# Mutating a nanobody against a halobacterial integrase

The target was a site-specific integrase from Halobacteria, or possibly one domain of it: MGVYKQLADVPESDRLETYAAEYEGQDTWTEFLEMYLFERYNSDRFKEDARRAGRYWKAHMETCGRHHALATPEDVETWMAALLDRVQVKTAYNSYWVRVERFYWWLQWHTDHPHVYHPPLIAAAAGGAAGTVWEEKISRGRDTDNA

The binder began as this nanobody: EVQLVESGGGLVQAGGSLRLFCAASGFTSSFYLTAWLRQAPGKRREWVADIILGRYPAYADSVKDRFTISRDNAKNTVSLQMNSLKPEDTAIYFCARSRFFVLGGPPDSEEAYDYWGQGTQVTVSS

Predicted complex (target, then binder):
């Protein structure tokens, strides 16, 4: 199953901003936690960390004027830039990037949601702060592959 | 000059209530996470509650259902309503803020927050 890797390739009717009315008032993050993430990881600490990341992501998206399930790639870039102004790349990756990446992966591959592209991955492909955090993911993947 | 000042601490009997206030000055926006932490004698500092944008509160399990964090309409004051107080709630309570909606480290660590108040003592007698 393929994904669009550039926003310019996405038909306008499939752009996430066209779905704002359908998502108004929905807690899509909690749906993600309960239907997917907590089925796989259920320690109290993991749950607390996942809920915390969700609160931060929702707050950021509110300041962007969009629902937390309907981010643009620029929304992700802006959040990563703010994170890297405060924390090390490793922390930005481990505490925040991983969970939002999984959220959009779940929206794209495992649900009825209309997601035909992955805003975090598109942001990372453009470079910038998202690209810097993405390099941490690739580096960690190479390390674990060598084990 | 950016400052956080706590008030409302004091001595109270178990089962009683107190309301703490965190007054902020010198901040140019309201886009901050504001947290309450506490430290009892001989114990590690612990995160108690925080709030983002006045709409996203969260609480430690030990205080859930007894404490309520809120942001006033003035937006420069965050309060912590503490009900059903217990002797184990005795501690110095600190107000802290982190820029943006992101902690700089673990919630109970000093590096998580950019600004700290001096603290206010809460003593709960049995």
């Amino acid at each position: 199953m393929g994904v669009y890797k550039q926003l310019a390739d996405v038909p306008e009717s499939d752009r996430l901003e066209t779905y704002a009315a359908e998502y108004e008032g929905q807690d899509t993050w909690t749906e993600f936690l309960e239907m997917y993430l907590f089925e796989r990881y259920n320690s109290d600490r993991f749950k607390e960390d996942a809920r915390r990341a969700g609160r931060y992501w929702k707050a950021h998206m509110e300041t962007c004027g969009r629902h937390h399930a309907l981010a643009t790639p620029e929304d992700v870039e802006t959040w990563m830039a703010a994170l890297l102004d405060r924390v090390q790349v490793k922390t930005a990756y481990n505490s925040y990037w991983v969970r939002v990446e999984r959220f959009y992966w779940w929206l794209q591959w495992h649900t009825d949601h209309p997601h035909v592209y992955h805003p975090p991955l598109i942001a990372a492909a453009a470079g910038g702060a998202a690209g810097t955090v993405w390099e941490e993911k690739i580096s960690r993947g190479r390390d674990t592959d060598n084990a | 000059e950016v400052q956080l000042v706590e008030s409302g601490g004091g001595l109270v009997q178990a089962g009683g209530s107190l309301r703490l206030f965190c007054a902020a000055s010198g901040f140019t926006s309201s886009f901050y996470l504001t947290a309450w932490l506490r430290q009892a004698p001989g114990k590690r500092r612990e995160w108690v509650a925080d709030i983002i944008l006045g709409r996203y509160p969260a609480y430690a399990d030990s205080v859930k259902d007894r404490f309520t964090i809120s942001r006033d309409n003035a937006k420069n004051t965050v309060s912590l309503q503490m009900n059903s107080l217990k002797p184990e709630d005795t501690a110095i309570y600190f107000c802290a803020r982190s820029r943006f909606f992101v902690l700089g480290g673990p919630p109970d660590s000093e590096e998580a927050y950019d600004y700290w108040g001096q603290g206010t003592q809460v003593t709960v007698s049995s």

The site was largely helical, with one stretch running from target R52 to T63 and a patch that included target A82, L83, R86 and Y96. The nanobody met it mainly through its CDR2 and CDR3 loops.

Numbering is sequential along each chain, and both chains happen to have an R55 and a Y56. Each trial mutated the template, meaning the best design so far. All structures and binding effects here were computed, not measured in a laboratory.

## Trial 1: D50W

Binder D50, in CDR2, formed a salt bridge with target R55. Taken on its own, D50W was predicted to strongly disfavor binding. No reliable pose emerged, probably because tryptophan removed the complementary charge and added considerable bulk.

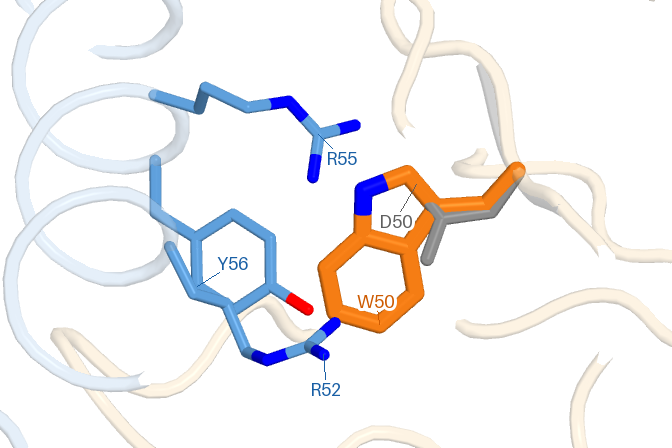
D50W laid onto the template's pose near target R52, R55 and Y56, with the old side chain gray, the new one orange and target residues blue. These views use one predicted model apiece and draw its polar contacts as dashes; a bond that most other predictions lack is treated as absent in the text.

## Trial 2: S98G and V102I

In CDR3, binder S98 hydrogen-bonded to target R86, while binder V102 rested against target L83 and Y96 and bonded to R86 through its backbone. Incorporating S98G and V102I reduced predicted affinity and left the pose uncertain. Either the lost hydroxyl or the larger isoleucine could have been responsible.

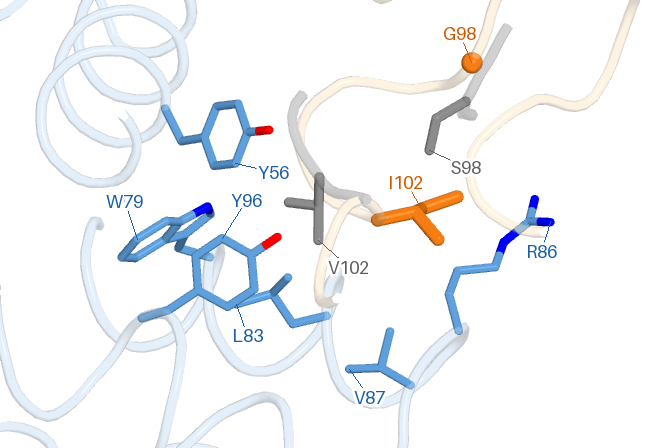
S98G and V102I with target Y56, W79, L83, R86, V87 and Y96.

## Trial 3: F101L

The binder was altered by F101L, replacing a CDR3 ring that lay against target A59 and T63. Its modelled grip tightened, and this became the template. Leucine touched target A59 and H60, and binder V102 gained contact with target Y56. The smaller hydrophobic side chain may have let the loop settle better against the helix.

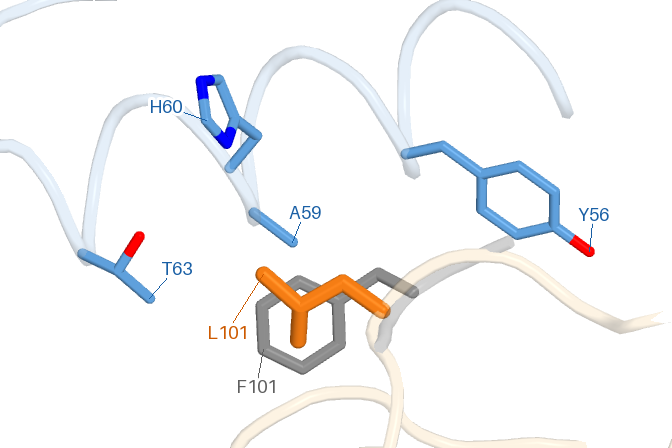
F101L with target Y56, A59, H60 and T63.

## Trial 4: F100Q

In the new template, binder F100 of CDR3 leaned on target R86. F100Q left predicted binding about as it was and was not kept. Glutamine preserved the contact, suggesting that an aromatic ring was unnecessary here. Binder D61 also came near the like-charged target E48.

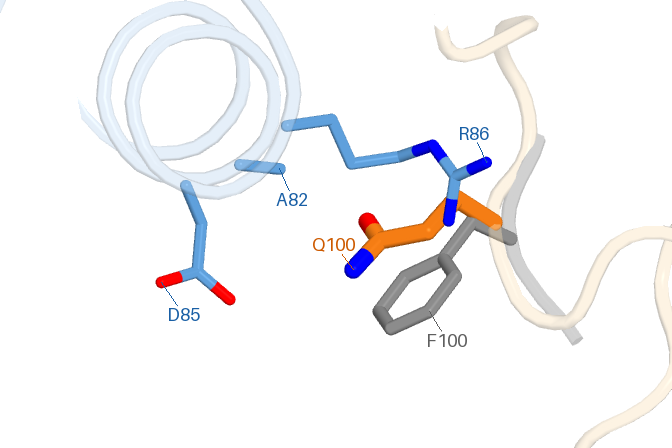
F100Q with target A82, D85 and R86.

## Trial 5: I52P and Y56T

In CDR2, binder I52 sat against target R55, Y56 and A59. Binder Y56 covered target K58 and A59 and hydrogen-bonded to target E62 and, through the backbone, target R55. Taken together, I52P and Y56T were predicted to disfavor binding heavily.

The binder could not be placed reliably. Proline may have distorted the backbone, and threonine lacks tyrosine's reach, but their effects could not be separated.

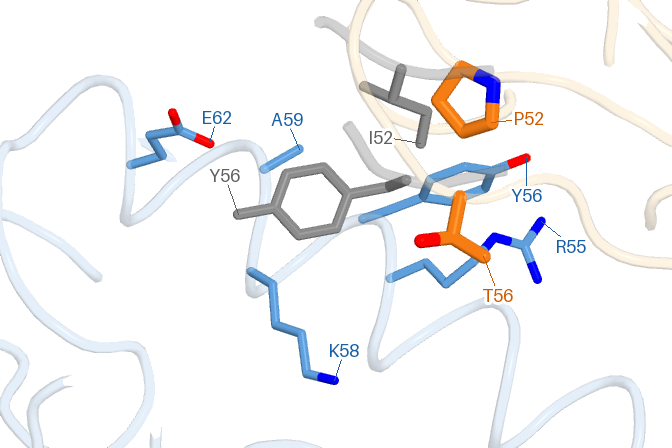
I52P and Y56T with target R55, Y56, K58, A59 and E62.

## Trial 6: R55K and G104A

Binder R55, in CDR2, made a salt bridge with target E62, and binder G104, in CDR3, grazed target R86 and V87. Incorporating R55K and G104A hardly altered computed affinity, so the template stood. Lysine retained the bridge, suggesting that either positive side chain could serve. Alanine remained peripheral, and binder A112 lost its backbone hydrogen bond to target R86.

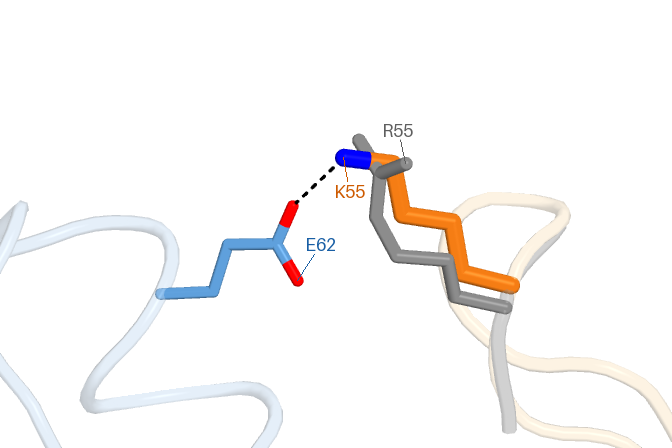
R55K with target E62.

## Trial 7: D50R

The binder was altered by D50R, reversing the charge that paired with target R55. Its predicted grip loosened sharply, with no dependable pose. Facing arginines would likely repel each other. Together with D50W, this pointed to a need for a compact acidic residue.

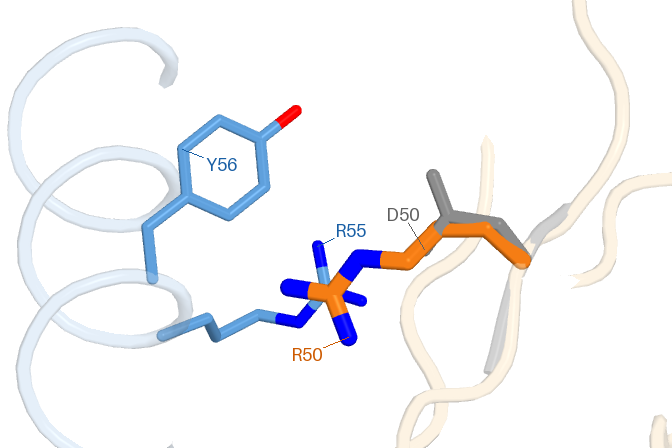
D50R laid onto the template's pose, with target R55 and Y56.

## Trial 8: S98Y

S98Y exchanged the binder serine that hydrogen-bonded to target R86 for tyrosine. It greatly weakened predicted binding, and the pose was unresolved. Tyrosine also has a hydroxyl, but carries it beyond a large ring, probably too far out to reproduce the bond.

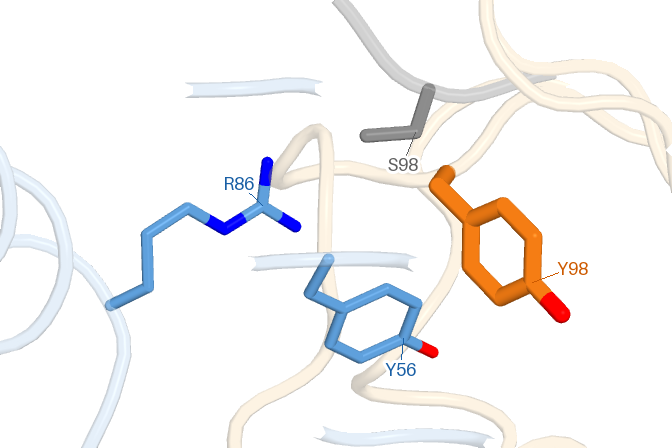
S98Y laid onto the template's pose, with target Y56 and R86.

## Trial 9: G104N

Binder G104 only brushed target R86 and V87. By itself, G104N appeared binding-neutral in the prediction and was not carried forward. Asparagine made fuller contact with target R86, though perhaps too little to offset the cost of partly burying a polar group.

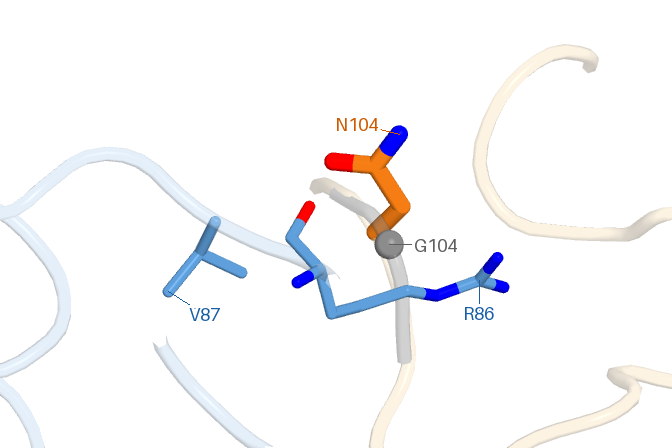
G104N with target R86 and V87.

## Trial 10: D114Y

Binder D114, late in CDR3, formed a salt bridge with target R86. Incorporating D114Y cut expected affinity steeply and gave no trustworthy pose. As at binder position 50, removing an arginine's acidic partner was the likely cause, although the added bulk may have contributed.

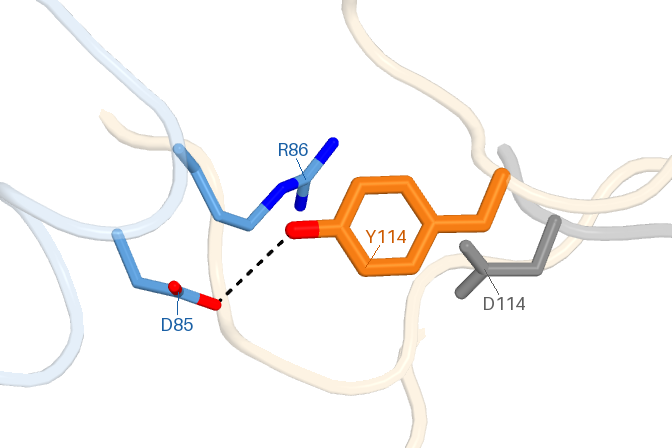
D114Y with target D85 and R86.

## Trial 11: A58W

The binder was altered by A58W, enlarging a CDR2 residue that rested on target R55. Its modelled grip loosened. Tryptophan spread across target E48, R51 and R55, and binder L53 gained contact with target T63. These additions did not explain the loss, but they showed that a larger footprint need not be a better one.

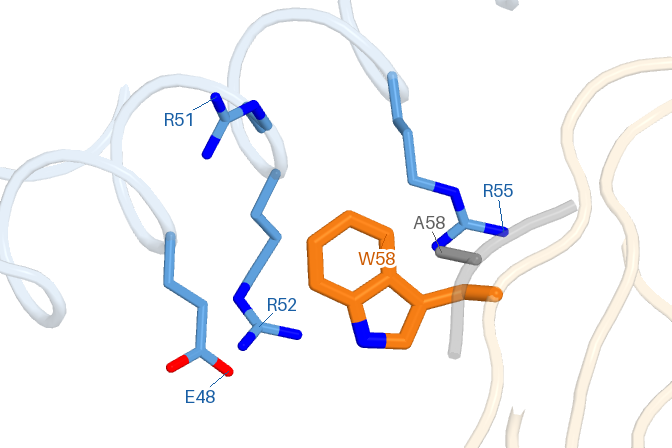
A58W with target E48, R51, R52 and R55.

## Trial 12: I52D

I52D introduced an acid where the binder's isoleucine nestled against target R55, Y56 and A59. It severely weakened computed binding, leaving no convincing pose. Despite the nearby arginine, this spot probably needed nonpolar packing, since burying a charge means stripping away its water.

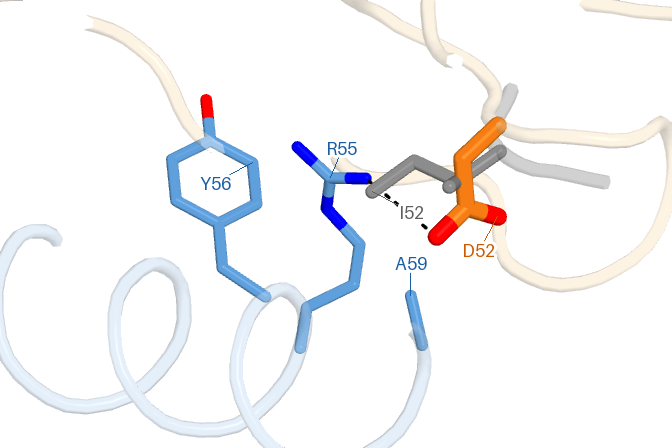
I52D with target R55, Y56 and A59.

## Trial 13: S98D

Binder S98 offered target R86 a neutral hydrogen-bond partner, and S98D made it a negative one. On its own, the mutation was predicted to disfavor binding strongly. The pose was too uncertain to show any salt bridge. With glycine (in a pair) and tyrosine also faring poorly, serine's particular size and geometry seemed to matter.

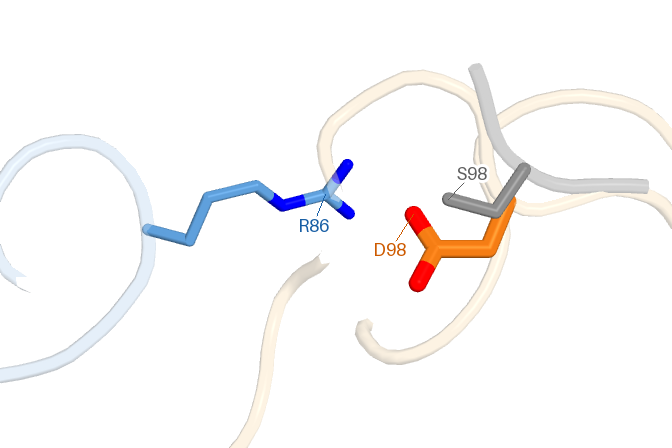
S98D laid onto the template's pose, with target R86.

## Trial 14: L53Y and L101N

Binder L53, in CDR2, contacted target A59 and E62, while binder L101 met target A59 and H60. Incorporating L53Y and L101N lowered predicted affinity. Tyrosine merely skimmed target T63, and asparagine scarcely reached target Y56 and T63. Losing the hydrophobic cover over target A59 was a plausible cause, though neither mutation could be singled out.

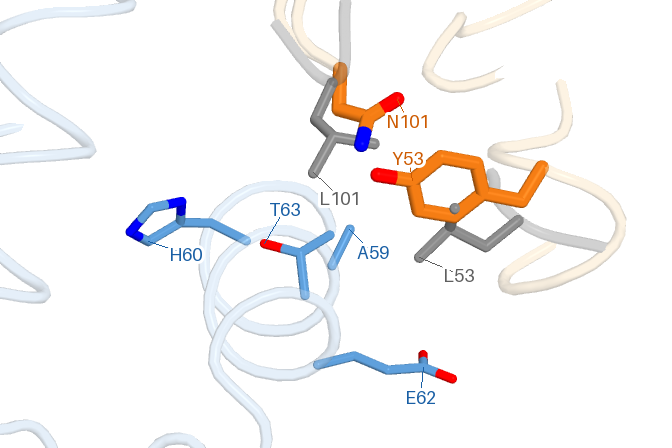
L53Y and L101N with target A59, H60, E62 and T63.

## Trial 15: G104W

The binder was altered by G104W, placing the largest side chain where glycine lightly touched target R86 and V87. Its computed grip loosened. Tryptophan lay against target R86, and binder A112 lost its backbone bond to that arginine. The same bond had vanished without a net penalty in trial 6, so bulk seemed the likelier problem.

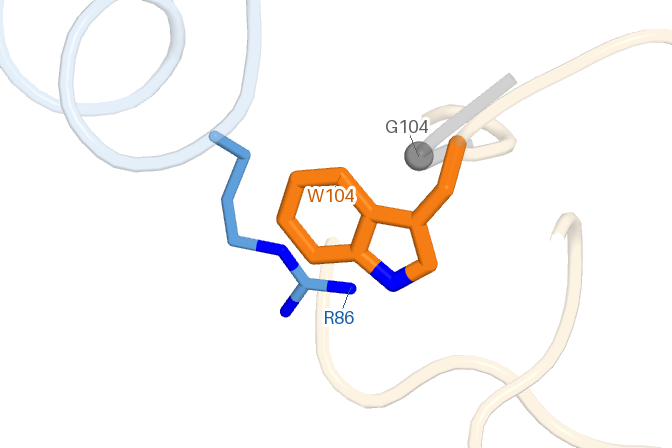
G104W with target R86.

## Trial 16: G104A and E111G

Binder G104 sat at the fringe of target R86 and V87, and binder E111, also in CDR3, just reached R86. G104A with E111G strengthened predicted binding, and both entered the template.

Alanine only grazed target R86 and glycine made no consistent contact, so the interface offered little explanation. A change in loop shape or flexibility was possible, but neither mutation was tested alone.

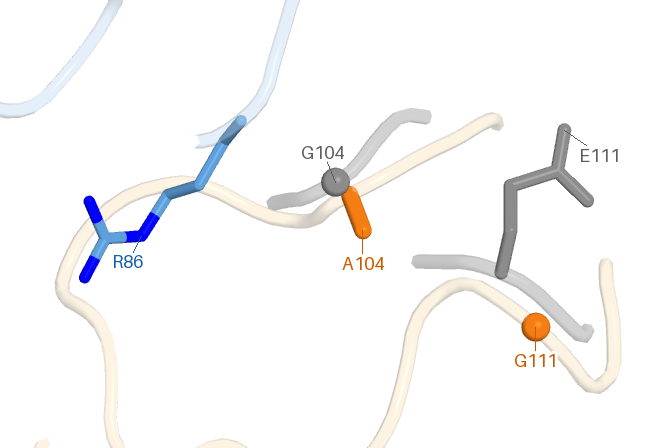
G104A and E111G with target R86.

## Trial 17: L103P

Binder L103, in CDR3, made only glancing contact with target Y56 and V87. Taken on its own, L103P was predicted to favor binding, and it was kept.

Proline tucked against target Y56, L83 and Y96. Binder L33, in CDR1, gained contact with target Y56, binder L101 reached target T63, and binder V102 traded target Y56 for A82. Proline's constrained backbone may have held the loop in a shape that suited this hydrophobic patch.

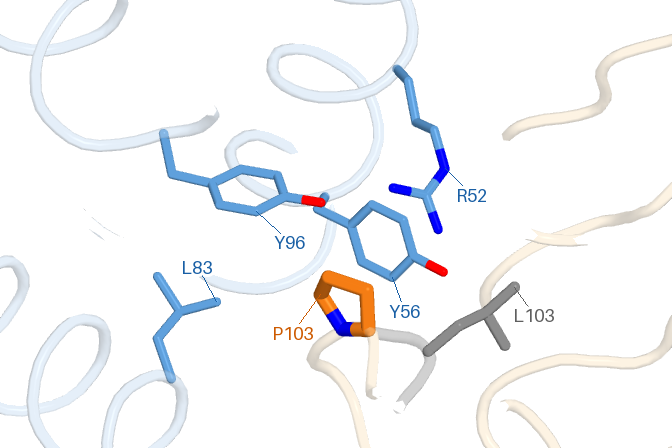
L103P with target R52, Y56, L83 and Y96.

## The final design: F101L, L103P, G104A and E111G

The best design, predicted to bind far better than the start and with a confidently modelled interface, was: EVQLVESGGGLVQAGGSLRLFCAASGFTSSFYLTAWLRQAPGKRREWVADIILGRYPAYADSVKDRFTISRDNAKNTVSLQMNSLKPEDTAIYFCARSRFLVPAGPPDSEGAYDYWGQGTQVTVSS

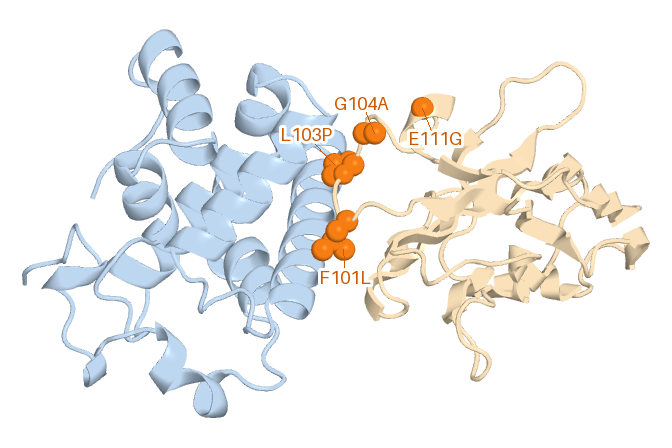
The final complex, with the target pale blue, the binder pale orange and side chains that differ from the start as orange spheres.

## What this target wants from a binder

The predictions favored moderately sized hydrophobic side chains at the center of the interface. Binder I52, L53 and L101 surrounded target A59, while binder V102 and P103 covered the patch around target L83. Leucine was preferred over phenylalanine at 101, and proline over leucine at 103.

Around that center, they favored complementary charges: binder D50 opposite target R55, and arginine or lysine at binder 55 opposite target E62, which binder Y56 also hydrogen-bonded. Binder S98 and D114 looked worth preserving too, although their bonds to target R86 were not among the final design's contacts. There was more freedom at binder 100, which accepted glutamine, and at 104, which accepted smaller residues and did well as alanine alongside G111.

The changes to avoid, by these predictions, were removing the acids at binder 50 and 114, putting an acid at 52 or 98, and introducing large aromatics at 58, 98 or 104. Neither a nearby target arginine nor extra contact area was enough to make a mutation favorable.